# A minibinder against a Burkholderia C39 peptidase domain protein

The starting design was a 64-residue minibinder with five strands, set against a cysteine peptidase family C39 domain-containing protein from the Burkholderia cepacia complex. All structures and binding outcomes described here were predicted by computer, not measured.

Target sequence: MGRNGDRVVIDQRYISNVGDVACGPTACAMVMNDRGQWANISQIAKDANLVPGWGTDVVGLSSALQKNGLSSARWAVGASVDDLAAATSRGNAAIAHVDLDVGGGHFVVVDGVTTRLGNSVVAVRDPGTGTQYFVPVKEFSKKFTGQVVYTH

Starting design: MITIKIVEIYDEDGNPALRITIRFYDDDGDDYVLIIYIFYKDDDYYLIIQKYKNGKYIFTIYIK

Structure prediction before any mutation:
């Protein structure tokens, strides 16, 4: 075990040139770090075909992870929070696409579905805020687009 | 028109926190969203404020 069980949150602003659209590559870097791999976020952005001003998608992020040693990474659409719970139940994070209310998409790392104070919650590492938080499943479901990268 | 959505979330230690989404339009029809995270940690508030214009990220402010 290379870590004390804590997973690192990376702020997407770390990459100054593309930071505002780098949420996907930053999420990939977090997943790589979970496995003890050093991640070059700029290279991941390149491998994921990041488009300046627009960002990345699940196809590009899955491909970038495969190129960086996670050969079983795959993307899906139409996923539910139950699918996220199943995919993360053994400790492998997933990358979820969420809808910002104004037509912009965002990628977060989902570490699991668990309970806080009697509520079912989604564990989120958010590259946009550089922080970790837990969102009630009902509220997360409202924003989750069903687009996911599984990182097996 | 101004809409305000308030969601109770939980910080990394499992304590209650807030995520507030404020959406409004200016006179030109530009669409603004503010997303405000309010964490209470170690007897201090910690705020993260993100601003978007027409779906495009503008800035993030961290207030400790």
């Amino acid at each position: 075990m290379g870590r004390n069980g804590d997973r690192v949150v990376i702020d997407q602003r770390y990459i100054s040139n593309v930071g505002d659209v780098a949420c996907g590559p930053t999420a990939c870097a977090m997943v790589m770090n979970d496995r003890g791999q050093w991640a070059n976020i700029s290279q991941i952005a390149k491998d994921a075909n990041l488009v300046p001003g627009w960002g990345t998608d699940v196809v590009g992020l899955s491909s970038a992870l495969q190129k960086n040693g996670l050969s079983s990474a795959r993307w899906a659409v139409g996923a539910s929070v139950d699918d996220l719970a199943a995919a993360t139940s053994r400790g492998n994070a997933a990358i979820a696409h969420v809808d910002l209310d104004v037509g912009g998409g965002h990628f977060v790392v989902v570490d699991g579905v668990t309970t806080r104070l009697g509520n079912s919650v989604v564990a989120v590492r958010d590259p946009g805020t550089g922080t970790q938080y837990f969102v009630p499943v009902k509220e997360f479901s409202k924003k989750f687009t069903g687009q996911v990268v599984y990182t097996h | 028109m101004i809409t305000i959505k308030i969601v109770e979330i939980y910080d990394e230690d499992g304590n209650p926190a807030l995520r507030i989404t404020i959406r409004f339009y200016d006179d030109d029809g530009d669409d603004y969203v503010l997303i405000i995270y309010i964490f209470y940690k170690d007897d201090d508030y910690y705020l993260i404020i993100q601003k978007y214009k027409n779906g495009k990220y503008i800035f993030t402010i961290y207030i400790k």

The binder's first strand ran alongside target residues Gln132 to Val135, with a backbone hydrogen bond between binder Tyr10 and target Phe134. The middle strands met two target loops, one from Leu100 to Val102 and the other around Thr129. The fifth strand reached target Asp11, Arg13 and Asp20. Each step was made on, and compared with, the working design, meaning the best so far.

## The first strand and the middle of the sheet

Step 1 combined I9L and I48M. Binder Ile9 had rested against target Tyr133 and Val135, and Ile48, on the fourth strand, against target Thr129 and Thr131. The pair ranked worse. No reliable bound arrangement emerged. Both replacements were hydrophobic, so isoleucine's shape or its preference for strands may have mattered at either site.

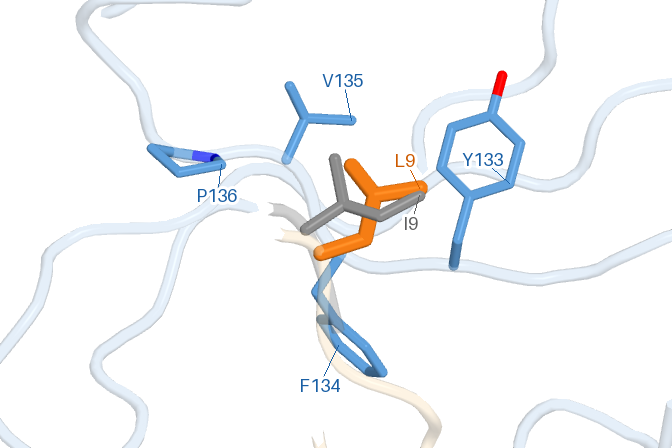
I9L near target Tyr133 and Val135, with the old side chain in gray, the new one in orange and target residues in blue. Each close-up shows one of several predicted models, with close polar atoms joined by dashes; the discussion ignores those that don't recur across predictions.

Step 2 made I35A on the third strand, where the isoleucine had no consistent contact with the target. Computed binding went down. The variant could not be placed with confidence, perhaps because the larger side chain had supported the sheet or its neighbors.

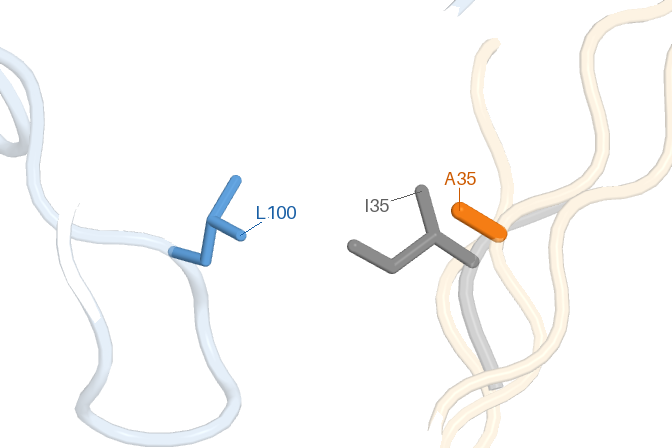
I35A, shown with target Leu100.

In step 3, D11F replaced a first-strand aspartate that grazed target Gln132 and Phe134. The result was a predicted loss. The binder's position became uncertain, leaving no contacts to explain why.

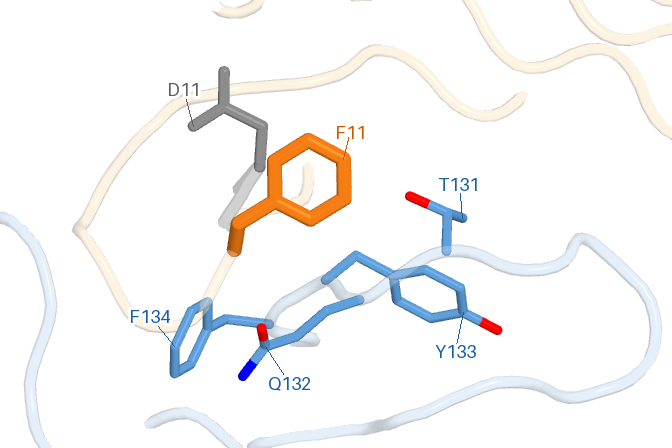
D11F laid onto the earlier design's pose, beside target Gln132 and Phe134.

Step 4 paired K5E with G14Y. Binder Lys5 had formed a salt bridge with target Asp101 while lying near the like charge of target Lys143, and Gly14, on the second strand, had only brushed target Arg116 and Leu117. The variant came out far ahead in the prediction and became the working design. Glu5 now bridged to target Lys143, despite the nearby acids Asp101 and Glu139. Binder Tyr14 hydrogen-bonded to the backbone of target Arg116 and lay against Arg116, Leu117, Val121 and Phe134. Among other shifts, binder Tyr10 traded target Arg116 and Leu117 for Pro136, and binder Ile35 reached target Leu100. Better charge pairing and added burial were both plausible reasons, but this step could not separate them.

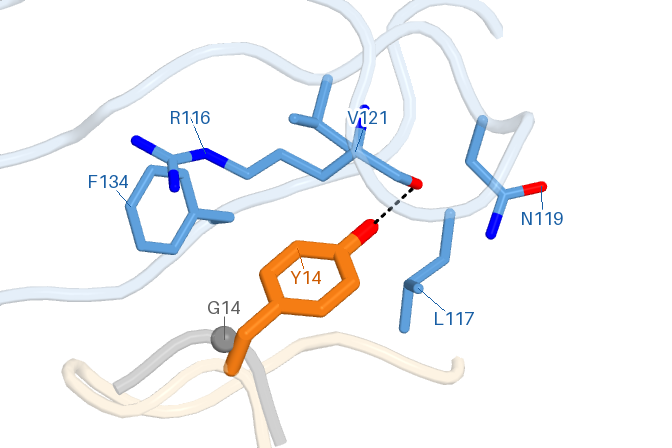
G14Y among target Arg116, Leu117, Val121 and Phe134.

Step 5 made Y37S and F39W on the third strand. Both original rings had touched target Tyr133, and Tyr37 also met target Thr129. A large predicted loss followed. No dependable complex was found; serine may have left a hollow, tryptophan may have crowded the site, or both.

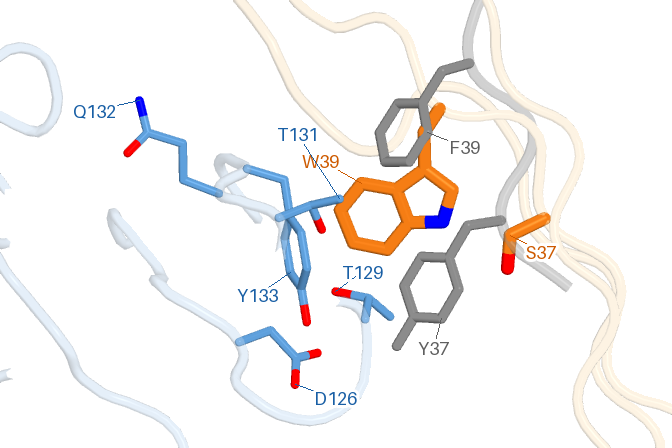
Y37S and F39W laid onto the earlier design's pose, near target Thr129, Thr131 and Tyr133.

Step 6, V7E, changed a first-strand valine that leaned on target Glu139. It came out behind in the prediction. The new glutamate sat close to that same acid, making repulsion the likely cause. Binder Thr60 also lost a backbone hydrogen bond with target Arg13.

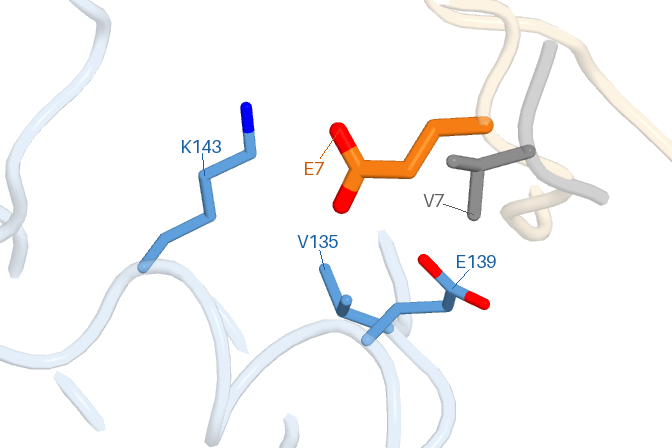
V7E with target Val135, Glu139 and Lys143.

## The two edges of the sheet

Step 7 joined V7A to Y62R. Binder Val7 had touched target Glu139, while Tyr62, on the fifth strand, had lain against target Arg13 and hydrogen-bonded to target Asp11 and the Thr129 backbone. Computed binding was about level, and neither substitution was kept. Ala7 still reached Glu139. Arg62 retained the backbone bond and formed a salt bridge with target Asp11, but brought positive charge near Arg13, and binder Tyr10 lost its packing against target Phe134. These effects may have cancelled.

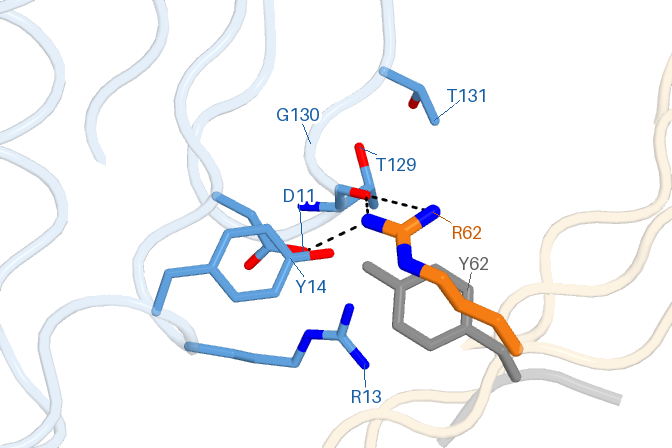
Y62R with target Asp11, Arg13 and Thr129.

Step 8 introduced Y10R and Y14E. Both binder tyrosines had covered target Val121 and Phe134, with Tyr10 also hydrogen-bonding to target Asn119 and Tyr14 to the Arg116 backbone. The variant ranked far worse. It had no trustworthy placement, probably because flexible, charged side chains were poor substitutes for rings on a largely hydrophobic patch.

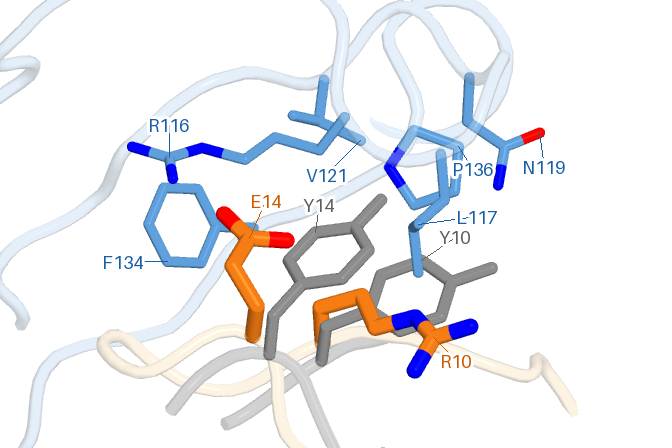
Y10R and Y14E laid onto the earlier design's pose, by target Arg116, Leu117, Val121 and Phe134.

## The target loops around Gly128 and Asp101

In step 9, the substitutions were Q50Y and K56H. Binder Gln50, on the fourth strand, had hydrogen-bonded to the backbone of target Gly128, while Lys56 had scarcely reached target Asp20. Computed binding fell sharply. The complex was no longer well defined. A rigid ring may not have fitted where glutamine met the backbone, though a cost from His56 could not be excluded.

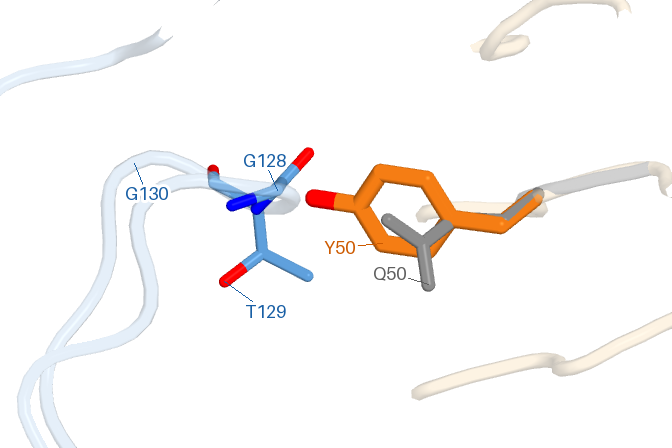
Q50Y laid onto the earlier design's pose, beside target Gly128, Thr129 and Gly130.

Step 10 combined G55R and F59K. Gly55, in a binder loop, had skimmed target Val102 and Gly104, and Phe59, on the fifth strand, had no regular partner on the target. This was a predicted gain, and both substitutions entered the working design. Arg55 formed a salt bridge with target Asp101 and lay along Val102 and Gly103, while Lys59 made no lasting contact. Arginine's long stem and positive tip seemed suited to this loop, although an indirect benefit from Lys59 remained possible.

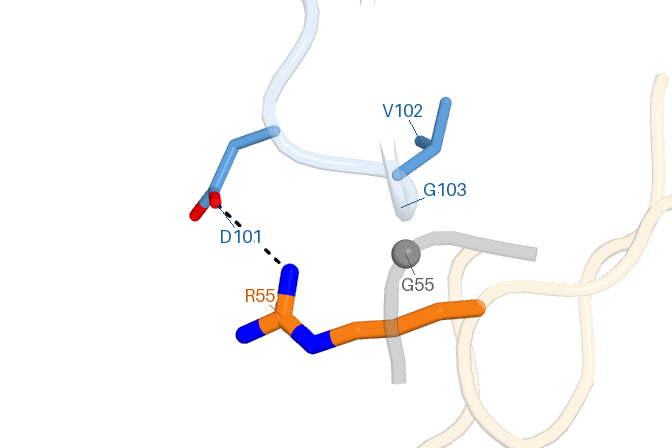
G55R with target Asp101, Val102 and Gly103.

Step 11 made I35A together with R55H. Binder Ile35 by then rested on target Leu100, and Arg55 spanned target Asp101 to Gly103. The pair came out behind in the prediction. Ala35 only grazed target Val102, and His55 kept only the contact with Gly103. Either the lost packing or the lost salt bridge could have been responsible.

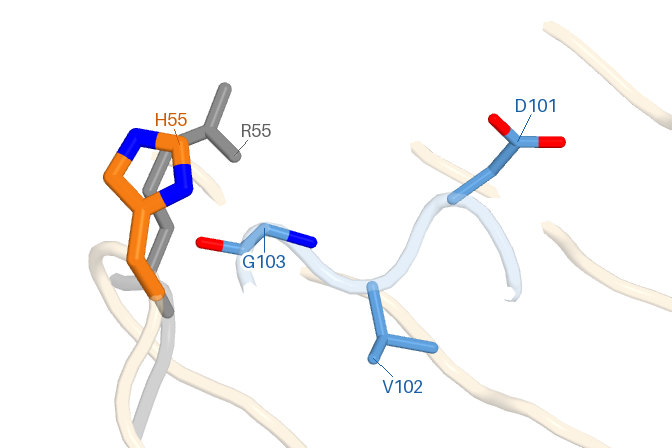
R55H with target Asp101, Val102 and Gly103.

## The target strand around Phe134 and its flanks

Step 12, E12N, altered a binder loop glutamate in faint contact with target Gln132 and Phe134. It ranked worse. Asn12 actually settled against Gln132, so the contacts did not explain the result.

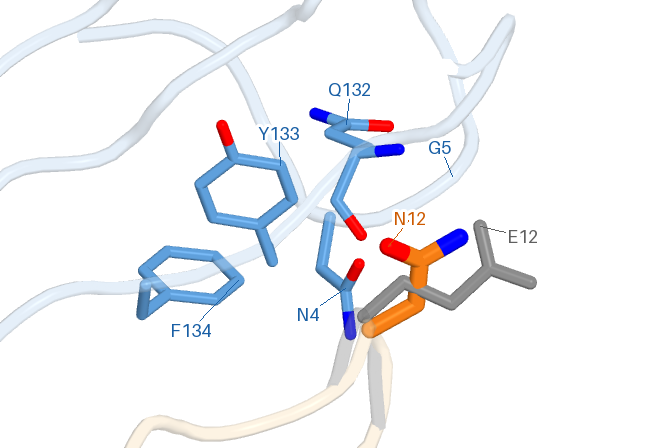
E12N near target Gln132, Tyr133 and Phe134.

Step 13 brought E5K and Y10S. Binder Glu5 had paired with target Lys143, and Tyr10 had covered target Val121 and Phe134 and hydrogen-bonded to Asn119. The predicted loss was large. No convincing bound position remained. Lysine presumably faced a like charge again, and serine was probably too small to cover the patch.

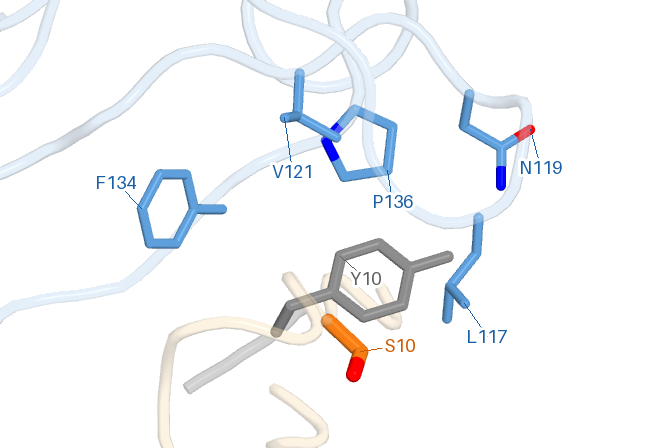
Y10S laid onto the earlier design's pose, with target Asn119, Val121 and Phe134.

Step 14 coupled E12D with Y62L. Binder Glu12 had lightly touched target Gln132 and Phe134, and Tyr62 had engaged target Asp11, Arg13 and Thr129. Computed binding went down steeply. Asp12 rested on Gln132 and binder Tyr57 picked up target Gly19, but Leu62 held no stable contact. Leucine's side chain could not make the hydrogen bonds that tyrosine and arginine had offered, a likely cost, although Asp12 may have contributed.

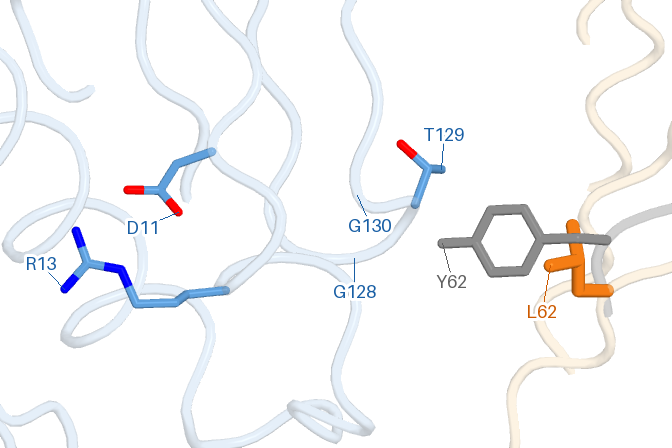
Y62L with target Asp11, Arg13 and Thr129.

In step 15, E5K came with Y10V, replacing the binder's salt-bridge partner for target Lys143 and its ring over target Val121 and Phe134. The variant came out far behind in the prediction. Its placement was unreliable. A hydrophobic, strand-favoring valine did not rescue the combination, but since Lys5 was present here and in step 13, neither step isolated position 10.

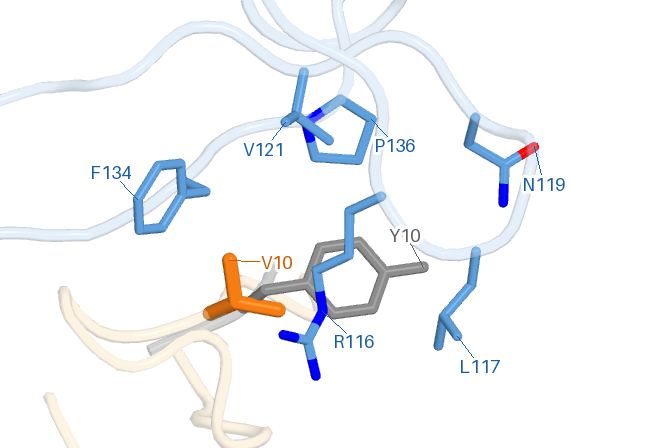
Y10V near target Asn119, Val121, Phe134 and Pro136.

## The third strand and the target helix at Lys143

Step 16, Y37F, removed the hydroxyl from a binder ring lying against target Thr129 and Tyr133. Computed binding went down. Phe37 touched the same residues, so the contacts gave no clear reason; the hydroxyl may have suited the partly polar surroundings.

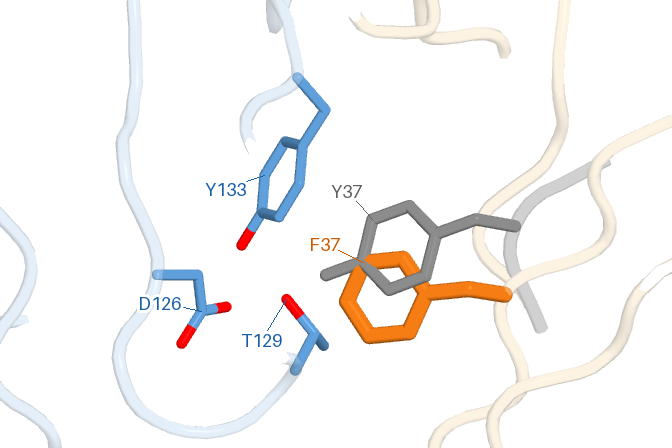
Y37F with target Asp126, Thr129 and Tyr133.

Step 17 made E5L alone. The binder glutamate had bridged to target Lys143 while sitting near target Glu139. The variant ranked far worse. It could not be docked with any certainty, which suggested that the salt bridge had outweighed repulsion from Glu139. That reading also fitted both E5K variants.

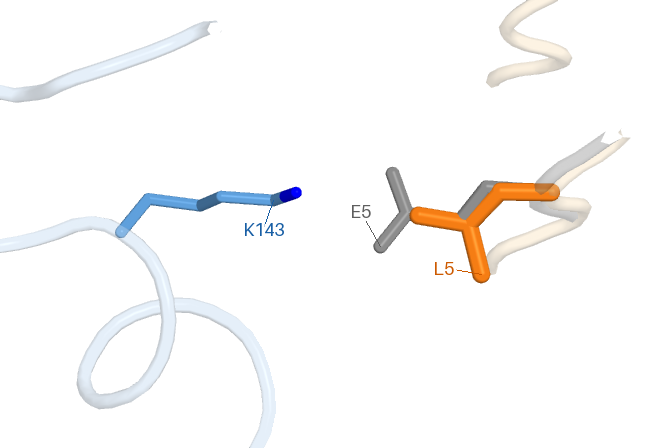
E5L laid onto the earlier design's pose, with target Lys143.

Step 18, D31E, lengthened a third-strand acid that had no persistent contact with the target. It ranked better and became the working design. Glu31 had no such contact either, so the interface did not explain the predicted gain. Glutamate's greater compatibility with strands was one possibility.

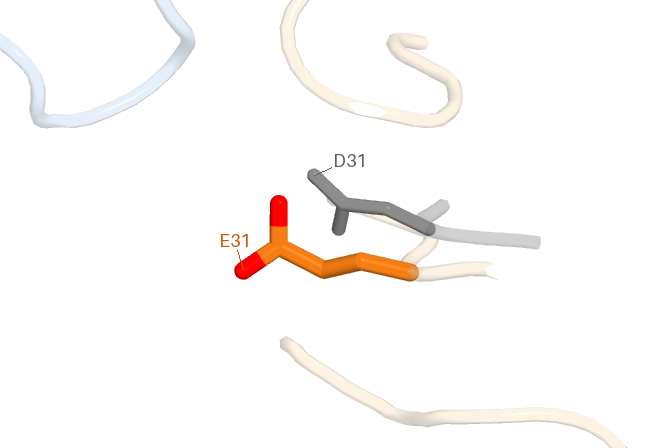
D31E, with no target residue near enough to be drawn.

## The whole interface

The best design was the one from step 18. It carried K5E, G14Y, D31E, G55R and F59K, ranked far better than the start, and had a confidently predicted interface.

Final design: MITIEIVEIYDEDYNPALRITIRFYDDDGDEYVLIIYIFYKDDDYYLIIQKYKNRKYIKTIYIK

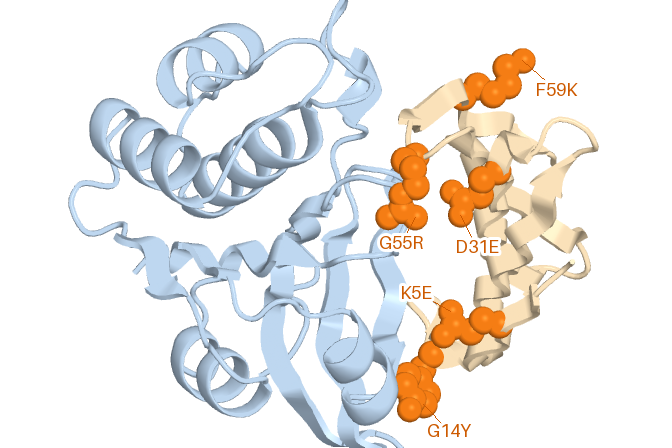
The final complex, with the target in pale blue, the binder in pale orange and side chains that differ from the start as orange spheres.

The predictions favored a first strand paired with the target backbone at Phe134, with tyrosines at binder positions 10 and 14 covering the patch around target Val121 and Phe134. They favored charges matched to the local surface: glutamate at binder position 5 facing target Lys143, and arginine at 55 facing target Asp101. In the middle of the sheet, the preferred binder residues were Ile35 against target Leu100, Tyr37 against target Thr129 and Tyr133, and Gln50 at the target Gly128 backbone. Binder position 62 did best with a long hydrogen-bond donor, tyrosine or arginine, able to reach target Asp11 and Thr129. Glutamate was preferred at binder positions 12 and 31, for unclear reasons.

Single substitutions in the binder argued against leucine at 5, an acid at 7, phenylalanine at 11 or 37, asparagine at 12 and alanine at 35. The evidence for positions 10, 14, 50, 55 and 62 came only from paired substitutions and was less certain. With the same caution, the predictions favored keeping the isoleucines at 9 and 48, and avoiding small or charged replacements for the rings at 10 and 14, a bulky ring at 50 and a purely hydrophobic side chain at 62.